# A minibinder along the edge of a DUF6894 protein

A glutamine projects from a helix of the target, a DUF6894 family protein from Hyphomicrobiales, close to a long strand rich in leucines. No binding was measured: every structure and outcome here is a computational prediction.

Target: MSDTPHSQEDAFGLPPQPPSRRFYFDISDGEKLIVDDTGLELDGLQAAQDEAVRGLSEIAKDALPDGVRRDFIVEVRDEGGRKLLRASLSLTVEKL

Starting binder: QITIKASASFRRISENTYRATAPYPVIVEADDDDDDDNGIYRLKMNVSIEYEVDEDDFEKMEESSFDLMRELASAVIRRFLQ

The two are predicted to dock like this:
């Protein structure tokens, strides 16, 4: 009697997961641009907006109190490269 | 003791594109017990969120944009107030 393992890889797929979309977050601090080629799966544009603003706050924590205006920008793209959202912060911090 | 006042504006800038803007021209004043450190910072902030949405998504995006702009400004201010 031979015992042959068999596979049922195509018998069932996993159940559908809630819809999600992949968004790409390009970040600029006025001196350098970091292009996102990895992306993040999120539940929609509102979640992408949340993430973009969180990214701005992360970058802005490094702002210097030197009186120089800096423009921080996060641009959100979809998988097709379509620009969906842009969040920006113009910030000047000076010590009086 | 920090009061943030912002006047947010929300306008349609093209058929499917809306812009929310909240200028936060904030002067943050830090008072130190040592009184030999004039740790007064002036922060000038302008926050803008611009997006393209269908009308079905517009209402949800509008409310969250205002909330997020306030949270961003607060996070920046907290960075300097310690």
């Amino acid at each position: 009697m031979s015992d042959t393992p068999h596979s049922q890889e195509d018998a069932f797929g996993l159940p559908p997961q809630p819809p999600s979309r992949r968004f790409y977050f390009d970040i600029s601090d006025g001196e350098k641009l970091i292009v996102d080629d990895t992306g993040l799966e999120l539940d929609g544009l509102q979640a992408a907006q949340d993430e973009a603003v969180r990214g701005l706050s992360e970058i802005a924590k490094d702002a210097l109190p030197d009186g120089v205006r800096r423009d921080f920008i996060v641009e959100v793209r979809d998988e097709g490269g379509r620009k969906l959202l842009r969040a920006s912060l113009s910030l000047t911090v000076e010590k009086l | 003791q920090i009061t943030i006042k912002a006047s947010a504006s929300f306008r349609r800038i093209s058929e499917n594109t809306y812009r929310a803007t909240a200028p936060y021209p904030v002067i943050v004043e830090a008072d130190d017990d040592d009184d030999d450190d004039n740790g007064i910072y002036r922060l000038k902030m302008n926050v803008s969120i611009e997006y393209e949405v269908d009308e079905d998504d517009f209402e949800k995006m509008e409310e969250s944009s205002f909330d997020l702009m306030r949270e961003l400004a607060s996070a920046v201010i907290r960075r300097f107030l310690q």

That glutamine is Q49. The 82-residue binder lays its first helix against the target helix carrying Q49, while its third strand pairs with target residues L84 to L96 through backbone hydrogen bonds. Each round makes swaps in the current lead, initially the starting binder, and is compared with it.

## The helix face and the strand ends

In round 1, S65R+L68I+A75P+F80I scores far below the starting binder. Binder position 65 loses its hydrogen bond to target Q49, I68 no longer reaches target D50, and I80 trades target V93 for L64. P75 touches target S57, but proline lacks a backbone NH and may disrupt the helix. The blame cannot be divided.

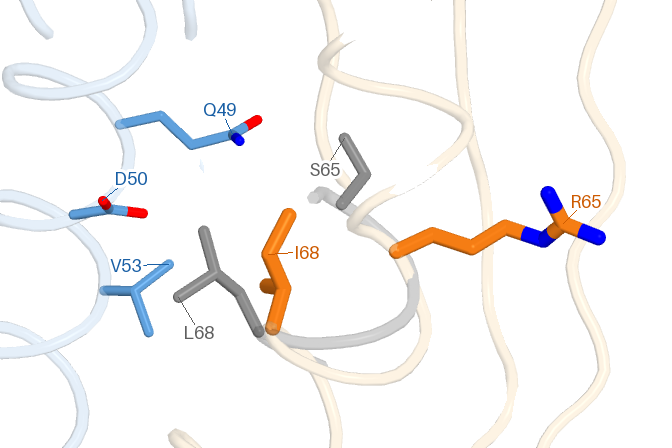
L68I and S65R beside target Q49, D50 and V53, with old side chains gray, new ones orange and target residues blue. Each close-up shows one of several predicted models, with close polar atoms joined by dashes; some don't hold up in repeat predictions, and the text doesn't count them.

Round 2, Y41K, leaves the predicted stability about unchanged. The binder's tyrosine rests on target P65 and K95, whereas lysine only grazes E94 and K95. The ring seems dispensable, though the lead stays as it is.

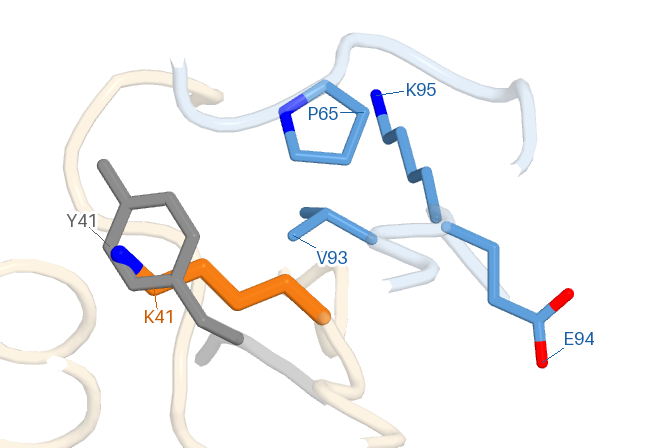
Y41K near target P65, V93, E94 and K95.

E52V, in round 3, is predicted to stabilize the complex and becomes the current lead. This strand position gives up a salt bridge to target R82 but keeps its backbone hydrogen bond to target L84. Valine favors strand geometry, which may outweigh an exposed ion pair. Elsewhere, binder D32 gains a salt bridge to target K95, and binder F80 reaches target L64.

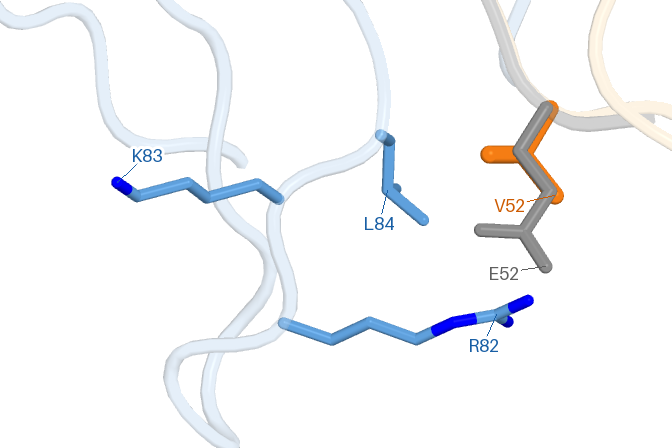
E52V beside target R82, K83 and L84.

Round 4 makes L68E, which is predicted to destabilize the complex severely. Like leucine, the glutamate lies against target Q49, D50 and V53, but it brings a negative charge close to D50. Repulsion and the cost of partly burying a carboxylate probably explain the loss.

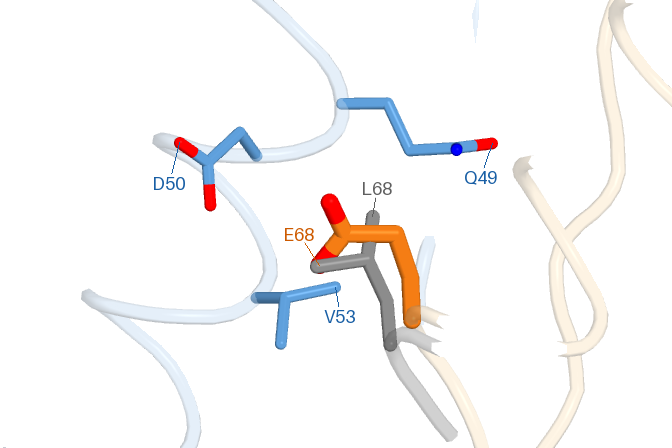
L68E against target Q49, D50 and V53.

## The paired strand and the helix beside it

D32E+I40G+V52Y+V76T scores below the lead in round 5. Binder Y52 spreads over target K83 through R86, but E32 drops the salt bridge to target K95, G40 stops packing against target L96, and T76 loses target L91. The losses plausibly outweigh the ring's extra reach.

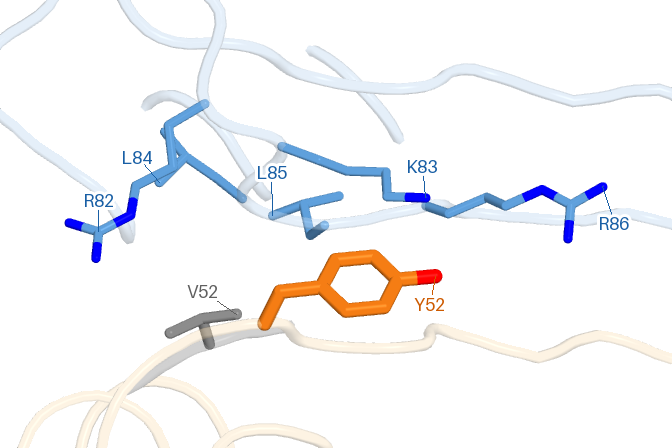
V52Y alongside target R82 through R86.

For round 6, Y41I+R42E+L43F+L72F, the prediction is a large destabilization. At binder position 42, a salt bridge to target E94 becomes a meeting of like charges, a likely culprit. Binder I41 lets go of target K95, and F43 still covers target V93. F72 adds target V53 and L89 to L56 and S57, while binder V76 loses target L91.

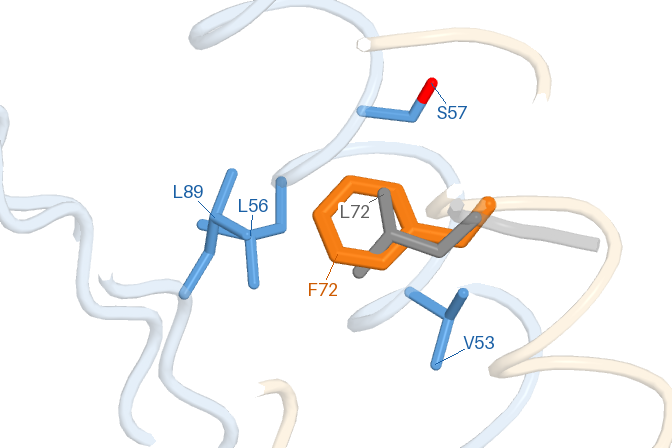
L72F among target V53, L56, S57 and L89.

Round 7 brings I49T+S64A+L68Y+V76M and scores far below the lead. Binder T49 loses its packing on target Q49 and L85, A64 cannot hydrogen bond to Q49, and Y68 merely brushes target D50. M76 moves from target L91 to A60. Together, the swaps appear to loosen the hold on the target helix.

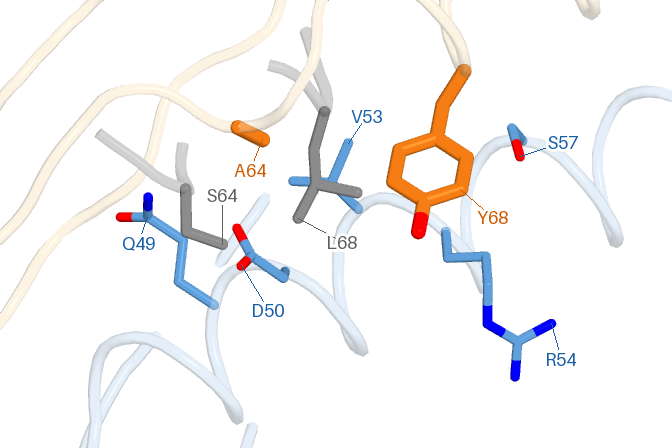
L68Y and S64A near target Q49, D50 and V53, with the old binder laid onto the new pose.

In round 8, I27K+Y41H+S65G+F80Y is predicted to destabilize the complex. Binder H41 and Y80 keep their predecessors' partners, but K27 leaves target L96 and G65 loses the hydrogen bond to target Q49. Salt bridges to target E94 and K95 also disappear, and glycine may weaken the binder helix.

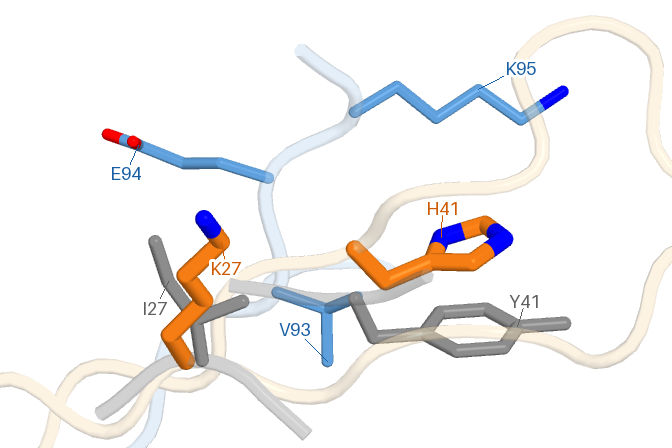
Y41H and I27K near target V93, E94 and K95, with the old binder laid onto the new pose.

Round 9, N38G+G39E+K44T+S65A, scores above the current lead and replaces it. Binder G38, like the asparagine before it, makes no lasting contact, while E39 packs against target K95 and takes over the salt bridge from binder D32. T44, well suited to a strand, keeps the backbone bond to target T92. A65 suits a helix but surrenders the hydrogen bond to target Q49, and binder Y51 now supplies one. Any of these could contribute.

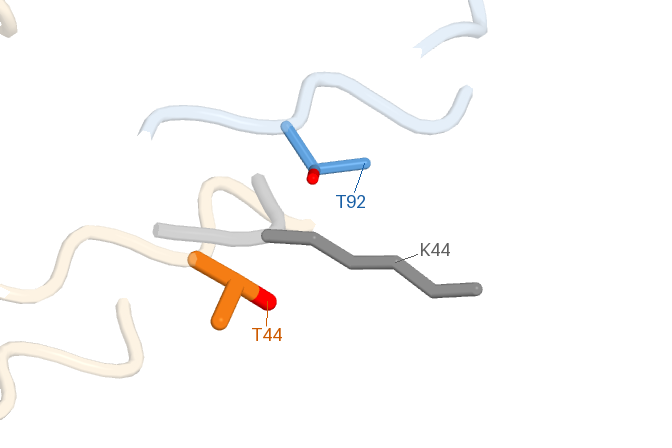
K44T opposite target T92.

## Around target Q49

Round 10 repeats L68E in the new lead and scores below it. The glutamate touches target D50 and V53 but loses Q49. The penalty is smaller than before, yet the same proximity to D50 suggests that an acid is unwelcome here.

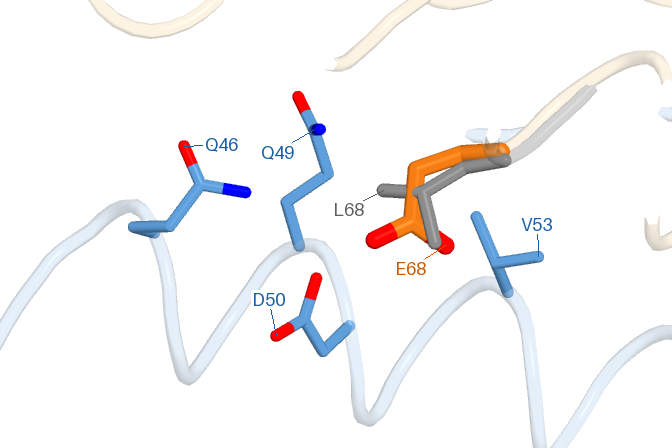
L68E near target Q46, Q49, D50 and V53.

Y41F+M45T+Y51H+V52W, in round 11, is predicted to destabilize the complex greatly. Binder F41 stays on target K95, H51 retains a hydrogen bond to target Q49 while packing on L85 instead, and W52 covers target K83 through R86. T45 barely reaches target L89 and L91, so losing methionine's hydrophobic cover is one plausible cause.

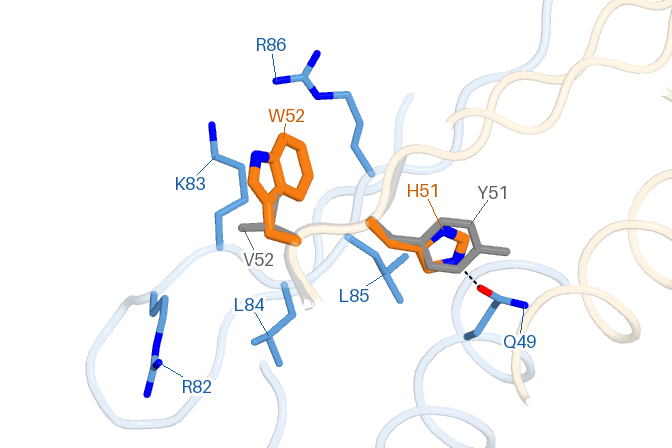
V52W and Y51H beside target Q49 and R82 through R86.

Round 12, Y41F+V53K+L68V+F80Y, also scores far below the lead. Binder F41 adds target P65 and V93, and Y80 stays on V93. However, the lysine at binder loop position 53 abandons target L45, and the shorter V68 misses target D50. Binder D57, K60 and M61 lose contacts too, suggesting that the start of the helix shifts.

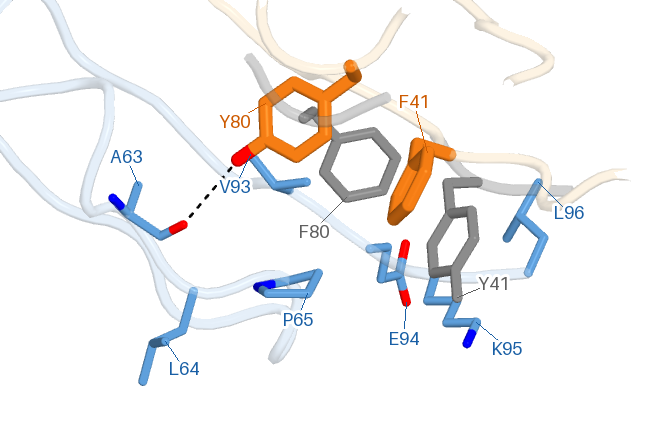
Y41F and F80Y near target L64, P65 and V93 through L96.

Y51A alone, in round 13, is predicted to destabilize the complex sharply. The binder's tyrosine both packs against target Q49 and hydrogen bonds to it, and alanine does neither. Binder D57 also loses target L45, while binder K60 and M61 lose backbone hydrogen bonds to target Q46 and Q49. The tyrosine may brace this whole corner.

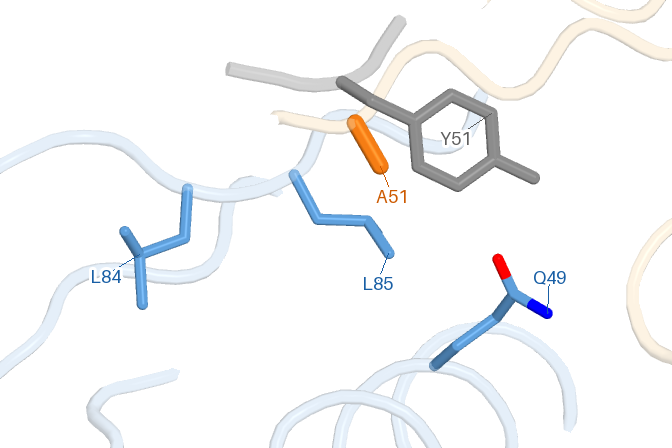
Y51A near target Q49, L84 and L85.

With V53I+D57N+R79L+F80D, round 14 scores far below the lead. Binder I53 keeps target L45 and adds L84, but N57 loses L45. At the helix's other end, L79 forfeits the hydrogen bond to the backbone of target K61, and D80 leaves target V93. Both ends of the binder helix thus seem less well anchored.

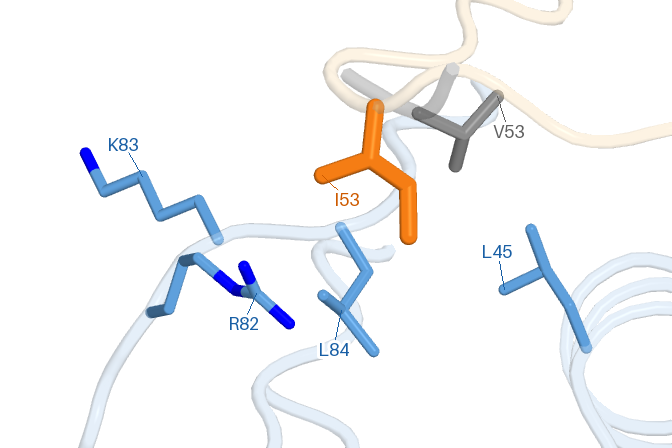
V53I beside target L45, R82, K83 and L84.

Round 15 tries I40D+Y41F+D57E+L68Q, with a large predicted destabilization. Binder Q68 keeps leucine's partners and adds a hydrogen bond to target Q49, while F41 adds target P65. Against that, D40 puts a charge on hydrophobic target L96, E57 slips off target L45, and binder E39 loses target K95. Polar groups against nonpolar surfaces may cost more than the new bond returns.

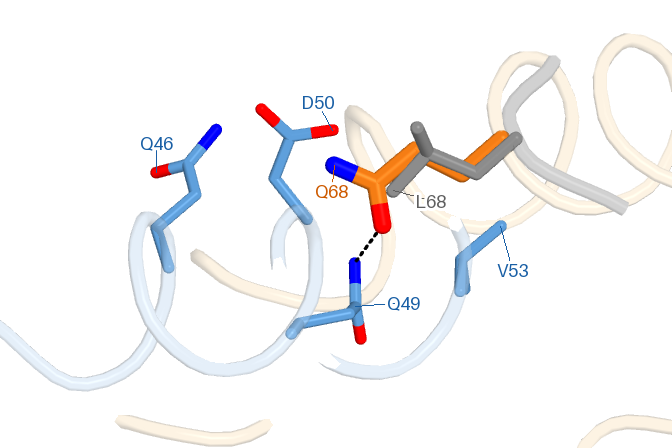
L68Q among target Q46, Q49, D50 and V53.

## Along the strand and its hydrophobic flank

In round 16, V47I scores below the lead. Isoleucine packs against target L89, which the binder's valine hardly touches, but binder D57, K60 and M61 lose the same contacts as with Y51A. The extra bulk may nudge the partners out of alignment.

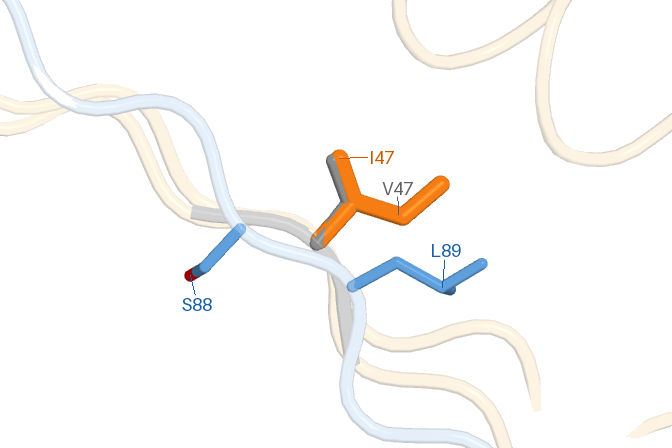
V47I beside target S88 and L89.

L43M+N46G+V52I+A75D is predicted to destabilize the complex heavily in round 17. Binder M43 stays on target V93, G46 still bonds to target S90, I52 stays on target K83 and L84, and D75 only skims target S57. The contacts do not explain the drop, though glycine in a strand and aspartate in a helix could strain the binder's fold.

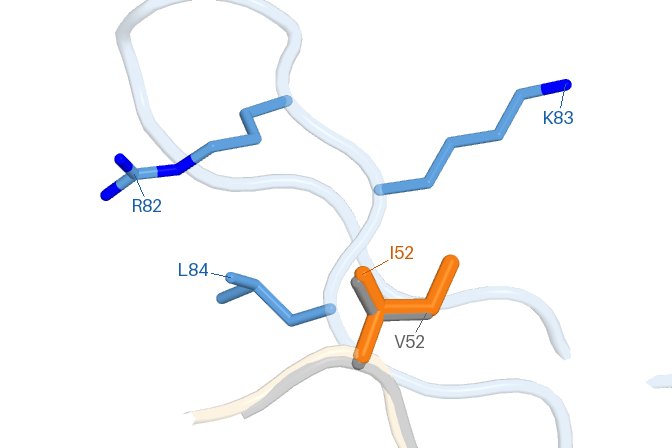
V52I beside target R82, K83 and L84.

Round 18, L72M, scores below the lead. Methionine meets the same target residues as leucine, V53, L56 and S57, although binder V76 loses target L91. The more flexible side chain may fill this patch less snugly.

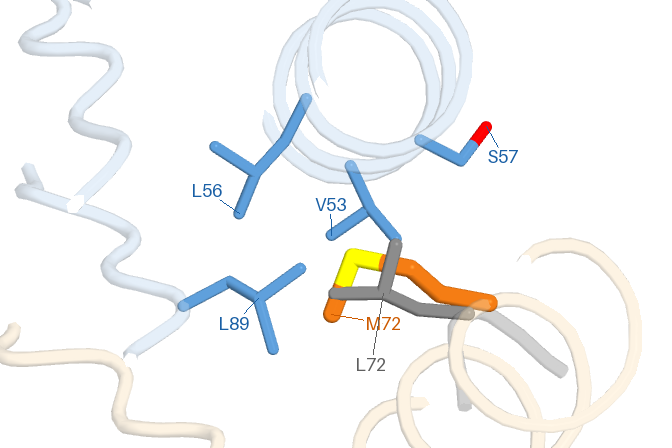
L72M among target V53, L56, S57 and L89.

In round 19, R42L+E50V+V52F+K60H scores about level with the lead, which is retained. Binder L42 and V50 lose salt bridges to target E94 and K83 but keep their backbone pairing. F52 adds target L85, and H60 loses the backbone hydrogen bond to target Q46. Either those salt bridges matter little or the other changes compensate.

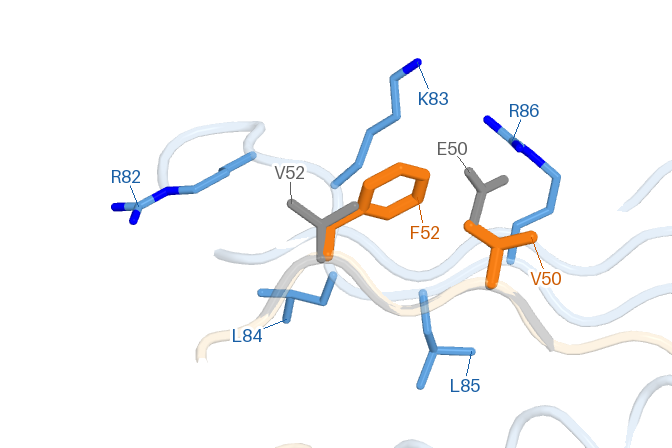
V52F and E50V alongside target R82 through R86.

## What the target asks of a binder

The best design is the round 9 lead, carrying N38G+G39E+K44T+E52V+S65A. It scores far above the starting binder, and its interface is predicted with confidence.

Best design: QITIKASASFRRISENTYRATAPYPVIVEADDDDDDDGEIYRLTMNVSIEYVVDEDDFEKMEESAFDLMRELASAVIRRFLQ

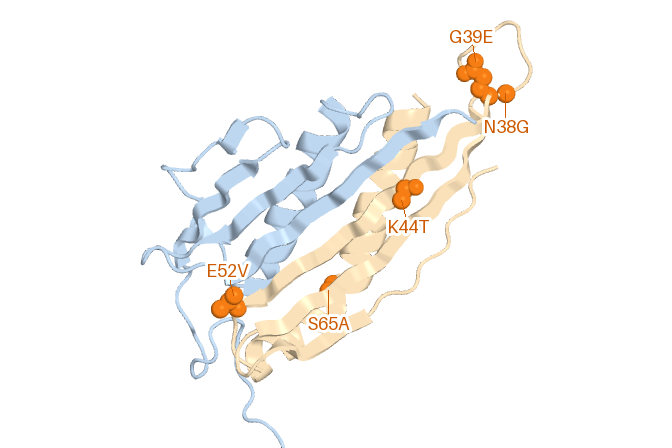
The whole final complex, with the target pale blue, the binder pale orange and side chains that differ from the start as orange spheres.

The predictions favor a binder strand paired with target L84 through L96, with valine rather than glutamate at binder position 52 and valine rather than isoleucine at 47. Against the target helix, they favor binder Y51 packing on and hydrogen bonding to target Q49, and leucines at binder positions 68 and 72 over target V53 and its neighbors.

Evidence from combined swaps is less certain. It supports hydrophobic side chains at binder positions 40, 45, 53, 76 and 80, facing target L96, L89, L45, L91 and V93 respectively, and an acid near target K95. Binder position 41 tolerates lysine, and the salt bridges to target R82, K83 and E94 appear negotiable.

The predictions argue against an acid beside target D50 and against cutting binder Y51 back to alanine. More tentatively, they disfavor an acid facing target E94, proline in the binder helix, and glycine in the middle of the paired strand.